# A nanobody on the SCP2 domain, swap by swap

The target is an SCP2 domain-containing protein from Bacillota, and the sequence used may be one domain of a longer protein. SCP2 domains are best known for binding lipids.

Target sequence: MTPDGATGSVTADDLTAILEDFKERANENRIVRKMLKDWTRNIQVTATDLGRVWTIVVDNGTVLRIAAGPVEPRHVHIQSDAEALAGIFRGEKNPVEEFSKGNLKFTGSARDEMRIDAVIQYIWDD

The site combines greasy and charged surface. Helical residues P95, V96 and F99 lie beside strand residues L104 and F106 to form a hydrophobic patch. A second helix contributes A110, R111, E113, M114 and D117, and the loop before it contributes G108 and S109. Acidic E97, E113 and D117 give the site negative charge.

The binder is a nanobody, a single antibody domain that usually grips through three loops, CDR1 to CDR3. Its residues are numbered sequentially along the chain, not by an antibody scheme.

Starting binder: EVQLVESGGGLVQPGGSLRLSCAASGYTLRGYAVGWYRQAPGKGREFVAAIGRLGGTDYADSVKGRFTISRDNSKNTVYLQMNSLRAEDTAVYYCAAFRLLTLRNSYWGQGTQVTVSS

Structure prediction before any mutation:
Amino acid sequence: MTPDGATGSVTADDLTAILEDFKERANENRIVRKMLKDWTRNIQVTATDLGRVWTIVVDNGTVLRIAAGPVEPRHVHIQSDAEALAGIFRGEKNPVEEFSKGNLKFTGSARDEMRIDAVIQYIWDD
Amino acid sequence: EVQLVESGGGLVQPGGSLRLSCAASGYTLRGYAVGWYRQAPGKGREFVAAIGRLGGTDYADSVKGRFTISRDNSKNTVYLQMNSLRAEDTAVYYCAAFRLLTLRNSYWGQGTQVTVSS
């Protein structure tokens, strides 16, 4: 049996791999490293349907690691279902669209949001 | 042509509430950050609150805990809920739409008057 399109079967292991790939791409991108200069943040990512949390740990231009679970202090919190998160961090889904339909919640400053949005944009879109 | 229109201003007693709206015509706001600024007579324009494209927020210290900015992209509108109003909140309130959290290349409304008086 073949599901029609995206199935919602994204697992926690899938998301871990996607976030690790995102980290590698961010660290290899010179423009992204410049955007992250002087910026140290813990970005908590929650897959609401899985009840699972990761933290993207950023230290002054480098995504140091993808932590399993929360890392304090929490500066930014991104909450959505696993499929939306997978699509966003693979550059396949527009986070503004997910937010507009009520499927994504962002907690944090508008300035931190714009920086993260720009980073995703530069990794995936020209 | 791009236009922003503020509404919801008025006269209110201290401790009261008002909800300001910022609506766009000629384009969709979902791709923009939106800020509220205010200007009291004889003073410069000061930052009040901002909301990003994904709902991230910033507030001036003077309004934090009393004002809440929000957005509803389905209605192409940004709101400023103002609670526990004080006389010093009296000003013309302007909304601005921008892609960077600076005022460079921003679009501005004409303003709506908020007066907090006994």

In the starting model, CDR2 did most of the work. Binder L54 sat on the hydrophobic patch, R53 paired with target D117, and D58 hydrogen-bonded to the target backbone at A110 and R111. The backbones of R53, L54, G55 and G56 all hydrogen-bonded to E113. From CDR1, R30 formed a salt bridge with E97, while L100 and L101 of CDR3 rested on M114.

Both the structures and the binding outcomes described here were computed from modelled complexes; none was measured.

## Trial 1: R53->K

The first trial made one swap in CDR2, R53->K. Modelled in complex with the target, the variant was seemingly a stronger binder than the starting design, so it became the incumbent. R53 had touched V96, formed a salt bridge with D117 and hydrogen-bonded through its backbone to E113. K53 kept all three contacts. Both side chains are positively charged, which suits acidic D117, but the listed contacts do not explain the gain.

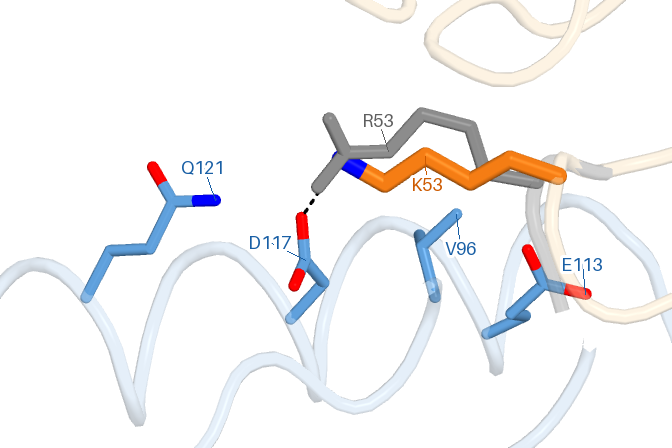
Close-up of R53->K with target residues V96, E113, D117 and Q121; the old side chain is gray, the new one orange and the target blue. Throughout, dashed lines are the polar contacts of just the one model drawn; the text counts only contacts that most of the models share.

## Trial 2: D58->S with F98->V

This trial paired D58->S in CDR2 with F98->V in CDR3. Applied to the incumbent, the two swaps yielded what was predicted to be a far looser binder, and the incumbent stood. D58 had lain against S109 and A110, its side chain hydrogen-bonding to the backbone of A110 and R111; F98 had touched M114. The variant's pose was too uncertain for its new contacts to be read. Serine is smaller and uncharged, so it may have replaced aspartate poorly, but the trial cannot separate the two swaps.

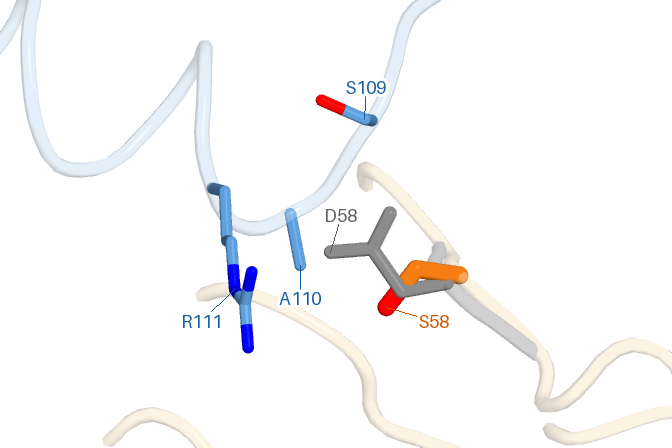
Close-up of D58->S, laid onto the earlier design's pose, with target residues S109, A110 and R111.

## Trial 3: L54->V with G55->S

Two neighbours in CDR2 changed together, L54->V and G55->S. The mutant was classed, by prediction, as strongly affinity-reducing relative to the incumbent, and was dropped. L54 had covered P95, V96, F99, F106 and E113, while the backbones of both residues hydrogen-bonded to E113. No reliable pose showed what replaced those contacts. Valine is smaller than leucine and may have filled the greasy patch less well, though the serine could equally have been at fault.

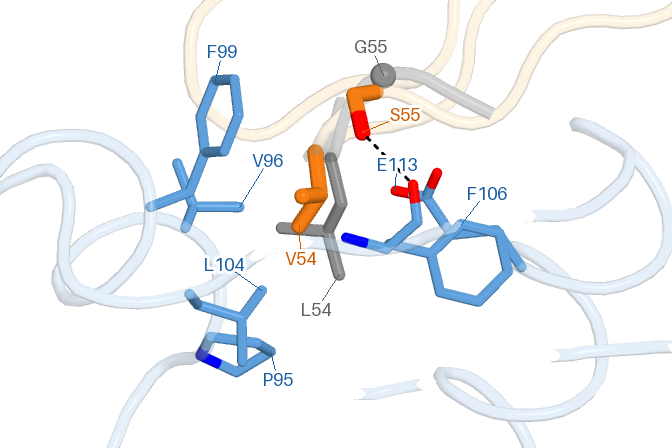
Close-up of L54->V and G55->S with target residues P95, V96, F99, L104, F106 and E113.

## Trial 4: D58->R

Here D58->R was the only swap. Against the incumbent, the variant lost heavily on predicted affinity, and the incumbent was kept. D58 had used its side chain to hydrogen-bond to the backbone of A110 and R111. Arginine is much larger and carries the opposite charge, so it probably could not stand in for aspartate in that role. The modelled pose was not dependable enough to show where it went instead.

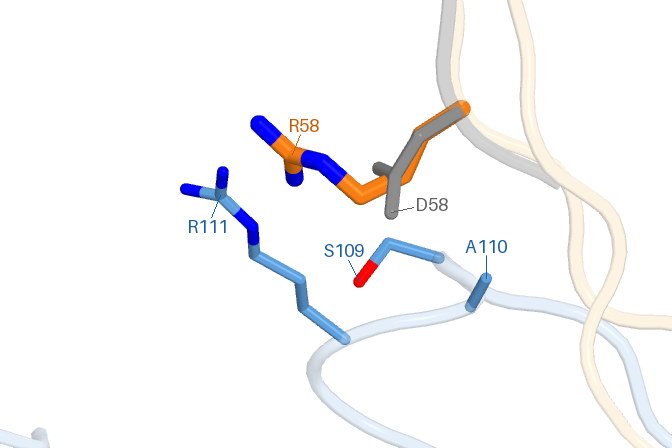
Close-up of D58->R, laid onto the earlier design's pose, with target residues S109, A110 and R111.

## Trial 5: D58->S with F98->L

D58->S returned, this time beside F98->L. For this variant, the interface with the target was predicted to bind far worse than the incumbent's, which remained in place. The contacts at stake were again those of D58 with S109, A110 and R111, and of F98 with M114. Leucine is also greasy, so the loss of the polar aspartate is the likelier problem, but that is only an inference: the swaps came together and their pose was unclear.

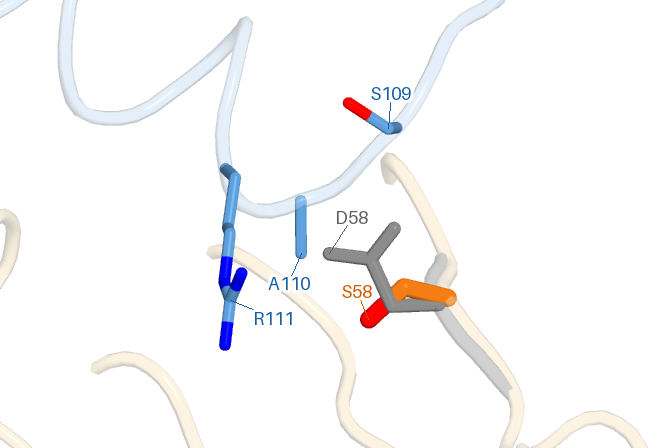
Close-up of D58->S, laid onto the earlier design's pose, with target residues S109, A110 and R111.

## Trial 6: L54->I with L103->G

This trial joined L54->I in CDR2 to L103->G in CDR3. Modelled with the target, the variant was seemingly a stronger binder than the incumbent, and both swaps were carried forward. I54 kept the contacts of L54 with P95, V96, F99, F106 and E113, including the backbone hydrogen bond, and added L104. L103 had no lasting contact with the target, and neither did G103. Elsewhere, framework residues R71 and N73 now met F99 and S100, while F98 let go of M114. The wider greasy contact of I54 may have helped, but this trial alone cannot assign the credit.

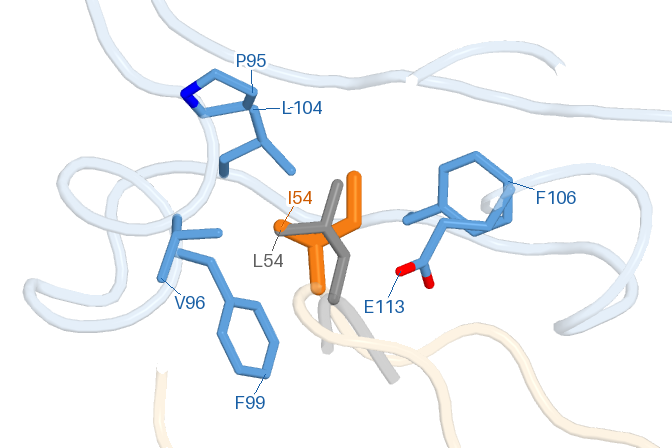
Close-up of L54->I with target residues P95, V96, F99, L104, F106 and E113.

## Trial 7: I54->L with F98->G

The swaps were I54->L in CDR2 and F98->G in CDR3. Applied to the incumbent, they yielded a looser binder by prediction, and were not kept. L54 held the patch and the backbone bond to E113 but lost L104. Position 98 had no steady target contact before or after, and D58 no longer rested on S109. The reduced greasy contact at position 54 fits the result, although F98->G may have contributed.

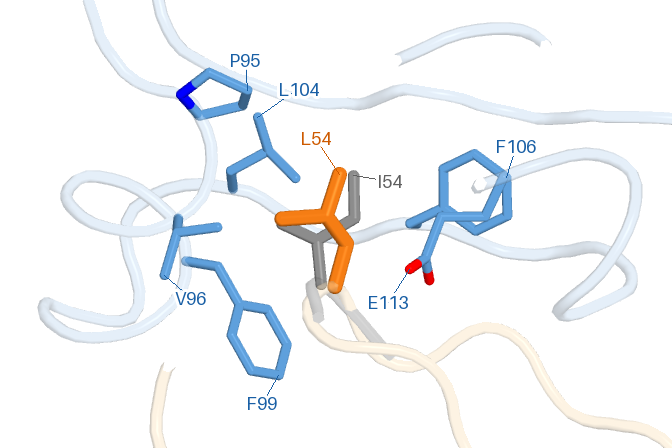
Close-up of I54->L with target residues P95, V96, F99, L104, F106 and E113.

## Trial 8: G52->R with K53->W

Two adjacent CDR2 residues changed, G52->R and K53->W. The mutant was classed as strongly affinity-reducing in the predictions, leaving the incumbent in place. G52 had made only slight contact with A110 and E113, while K53 had paired with D117 and touched V96. Tryptophan has no positive charge to offer D117, and arginine is far bulkier than glycine. Either change could have done the damage, and no trustworthy pose settled the matter.

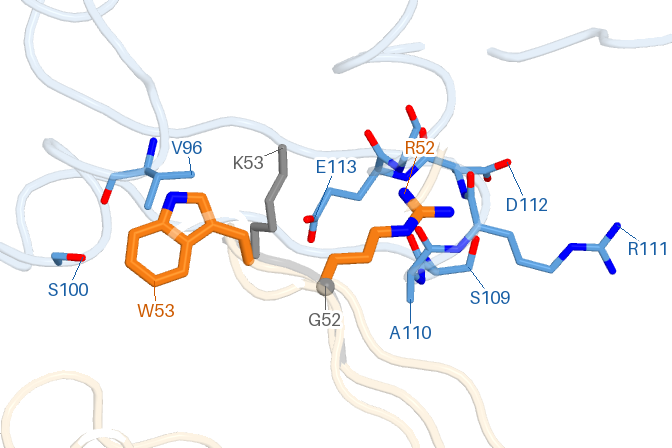
Close-up of G52->R and K53->W, laid onto the earlier design's pose, with target residues V96, S100, S109, A110, R111, D112, E113 and M114.

## Trial 9: K53->R with D58->S

K53->R was combined with D58->S, both in CDR2. Against the incumbent, the variant lost by a wide margin on predicted affinity, and was set aside. K53 had bridged to D117, and D58 had bonded to the backbone of A110 and R111. Arginine keeps the positive charge and had made the same contacts in the starting design, so losing aspartate may matter more here. The pair was not separated, and its pose was uncertain.

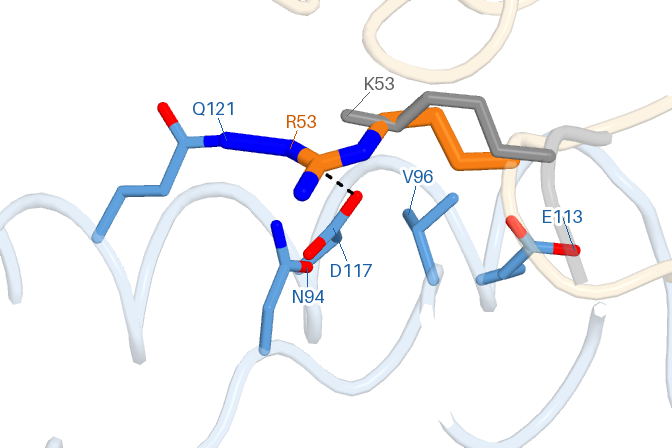
Close-up of K53->R with target residues N94, V96, E113, D117 and Q121.

## Trial 10: G55->Y with D58->S

This time G55->Y accompanied D58->S in CDR2. For the variant, the interface was predicted to bind far worse than the incumbent's, so neither swap was kept. G55 had offered its backbone to E113, and D58 its side chain to the backbone of A110 and R111. Tyrosine brings a large ring where glycine had no side chain, which may have crowded the site. With no firm pose, the blame stays shared.

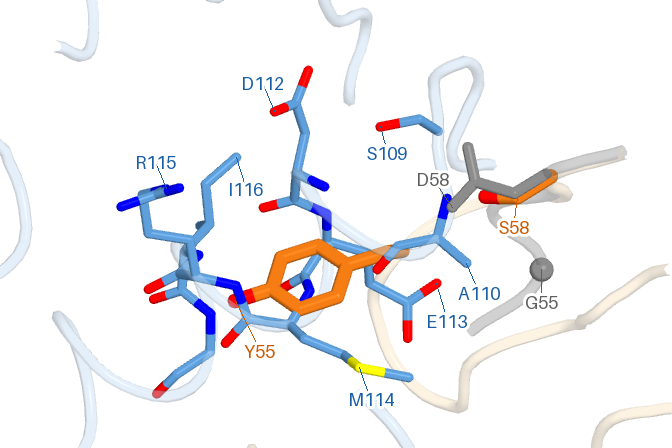
Close-up of G55->Y and D58->S, laid onto the earlier design's pose, with target residues S109, A110, D112, E113, M114, R115, I116 and D117.

## Trial 11: K53->Y with D58->Y

Tyrosine entered CDR2 twice, through K53->Y and D58->Y. Modelled with the target, the variant was seemingly a much weaker binder than the incumbent, which held its place. K53 had supplied the salt bridge to D117, and D58 the side-chain hydrogen bonds to the backbone of A110 and R111. Tyrosine is bulky and normally uncharged, so it probably served neither role well. The model gave no clear view of the new contacts.

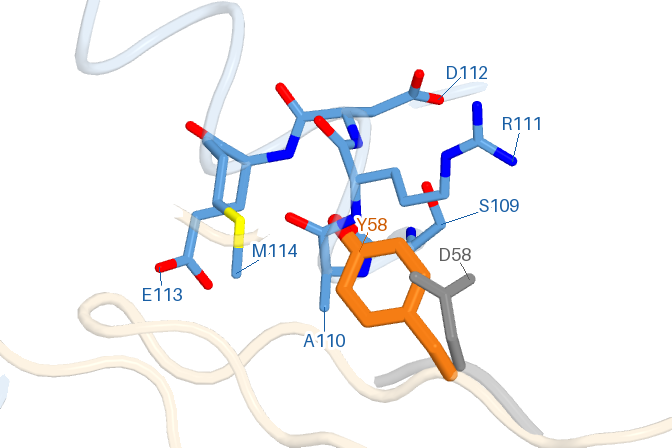
Close-up of D58->Y, laid onto the earlier design's pose, with target residues S109, A110, R111, D112, E113 and M114.

## Trial 12: G52->Y with T57->F

The swaps were G52->Y and T57->F, again in CDR2. Applied to the incumbent, they yielded a far looser binder by prediction, and were discarded. G52 had lightly touched A110 and E113, while T57 had hydrogen-bonded, backbone to backbone, with G108 and A110. Both new side chains are large and aromatic, and their bulk may have disturbed this close stretch. The pose was too unsure to say which mattered.

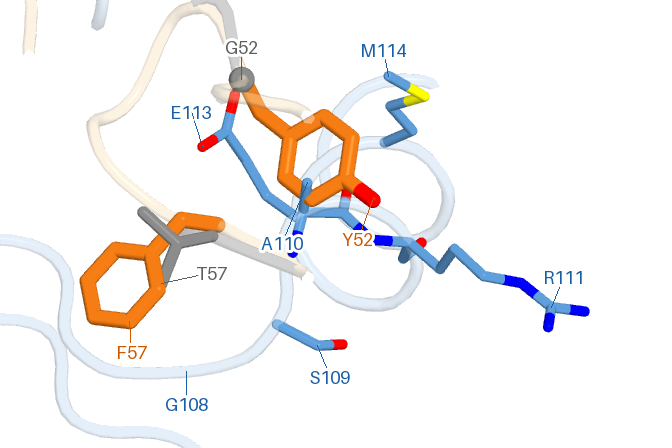
Close-up of G52->Y and T57->F, laid onto the earlier design's pose, with target residues G108, S109, A110, R111, E113 and M114.

## Trial 13: I54->L

I54->L was tried alone. The mutant was classed as affinity-reducing by prediction, and the incumbent kept its isoleucine. L54 retained P95, V96, F99, F106, E113 and the backbone hydrogen bond, but lost L104. The two side chains are equally greasy and differ only in shape, so the lost contact is a plausible reason. With no other swap present, the predicted loss belongs to this position.

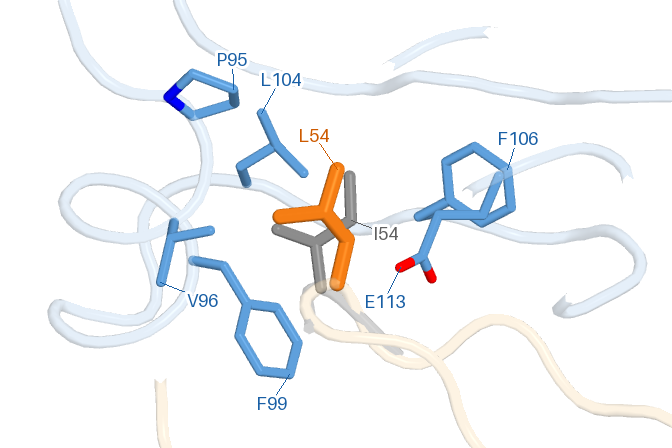
Close-up of I54->L with target residues P95, V96, F99, L104, F106 and E113.

## Trial 14: R30->S with A33->L

Two CDR1 residues changed, R30->S and A33->L. Against the incumbent, the variant won on predicted affinity, and both swaps were carried forward. R30 had formed a salt bridge with E97, whereas S30 only brushed V96. A33 had scarcely met M114, but L33 rested firmly against it. The larger greasy side chain suits methionine and may have outweighed the lost charge pair, though the two effects were not isolated.

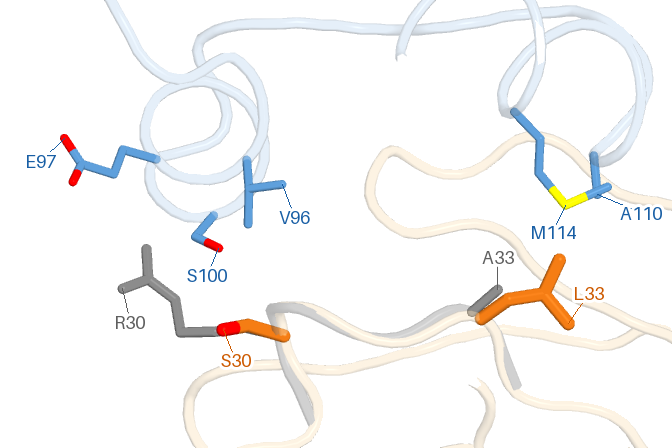
Close-up of R30->S and A33->L with target residues V96, E97, S100, A110 and M114.

## Trial 15: G31->N with I54->L

G31->N in CDR1 was joined to I54->L in CDR2. For this variant, the interface was predicted to bind far worse than the incumbent's, and the incumbent stayed. N31 gained light contact with N94 and V96, where G31 had none; L54 again lost L104. I54->L alone had brought a smaller predicted loss in the earlier incumbent, so G31->N probably added harm, for reasons the contacts do not show.

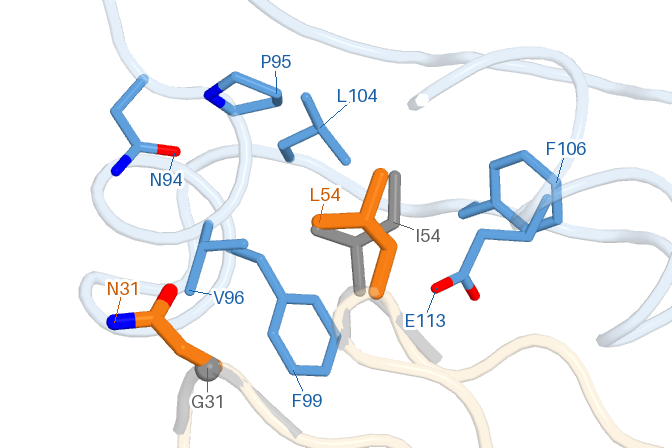
Close-up of I54->L and G31->N with target residues N94, P95, V96, F99, L104, F106 and E113.

## The best design

The overall best was the incumbent from trial 14, carrying R30->S, A33->L, R53->K, L54->I and L103->G. It was predicted to bind far better than the starting design, with moderate confidence in its modelled interface.

Best binder: EVQLVESGGGLVQPGGSLRLSCAASGYTLSGYLVGWYRQAPGKGREFVAAIGKIGGTDYADSVKGRFTISRDNSKNTVYLQMNSLRAEDTAVYYCAAFRLLTGRNSYWGQGTQVTVSS

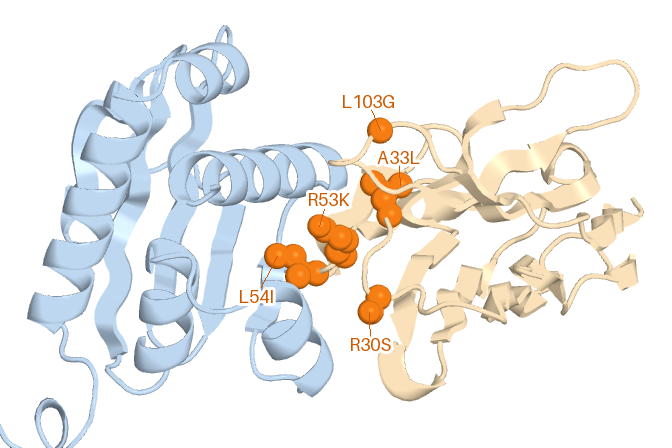
The whole final complex, with the target pale blue, the binder pale orange, and the side chains that differ from the start shown as orange spheres.

## What this target wants from a binder

The predictions favor a binder that works mainly through CDR2. Position 54 needs a greasy side chain for the patch of P95, V96, F99, L104 and F106. Isoleucine is favored over leucine, a preference supported by a swap made alone; valine failed only in company with G55->S.

Position 58 favors aspartate, whose side chain bonds to the backbone of A110 and R111. Arginine alone was predicted to be far worse. Serine and tyrosine also fared badly, but always alongside other swaps.

Position 53 favors a positive charge near D117, with lysine predicted to be better than arginine in the one direct comparison. Tryptophan and tyrosine there are best avoided, though neither was tested alone.

Glycines 52 and 55 and T57 are best left as they are: every set of swaps that replaced one was predicted to be far worse, even if the individual blame is unsettled. G31 probably belongs with them.

In CDR1, leucine at position 33 looks useful against M114, and the salt bridge from R30 to E97 seems dispensable, with the caution that these two swaps were tried only together. The evidence at positions 98 and 103 is too entangled to support a rule.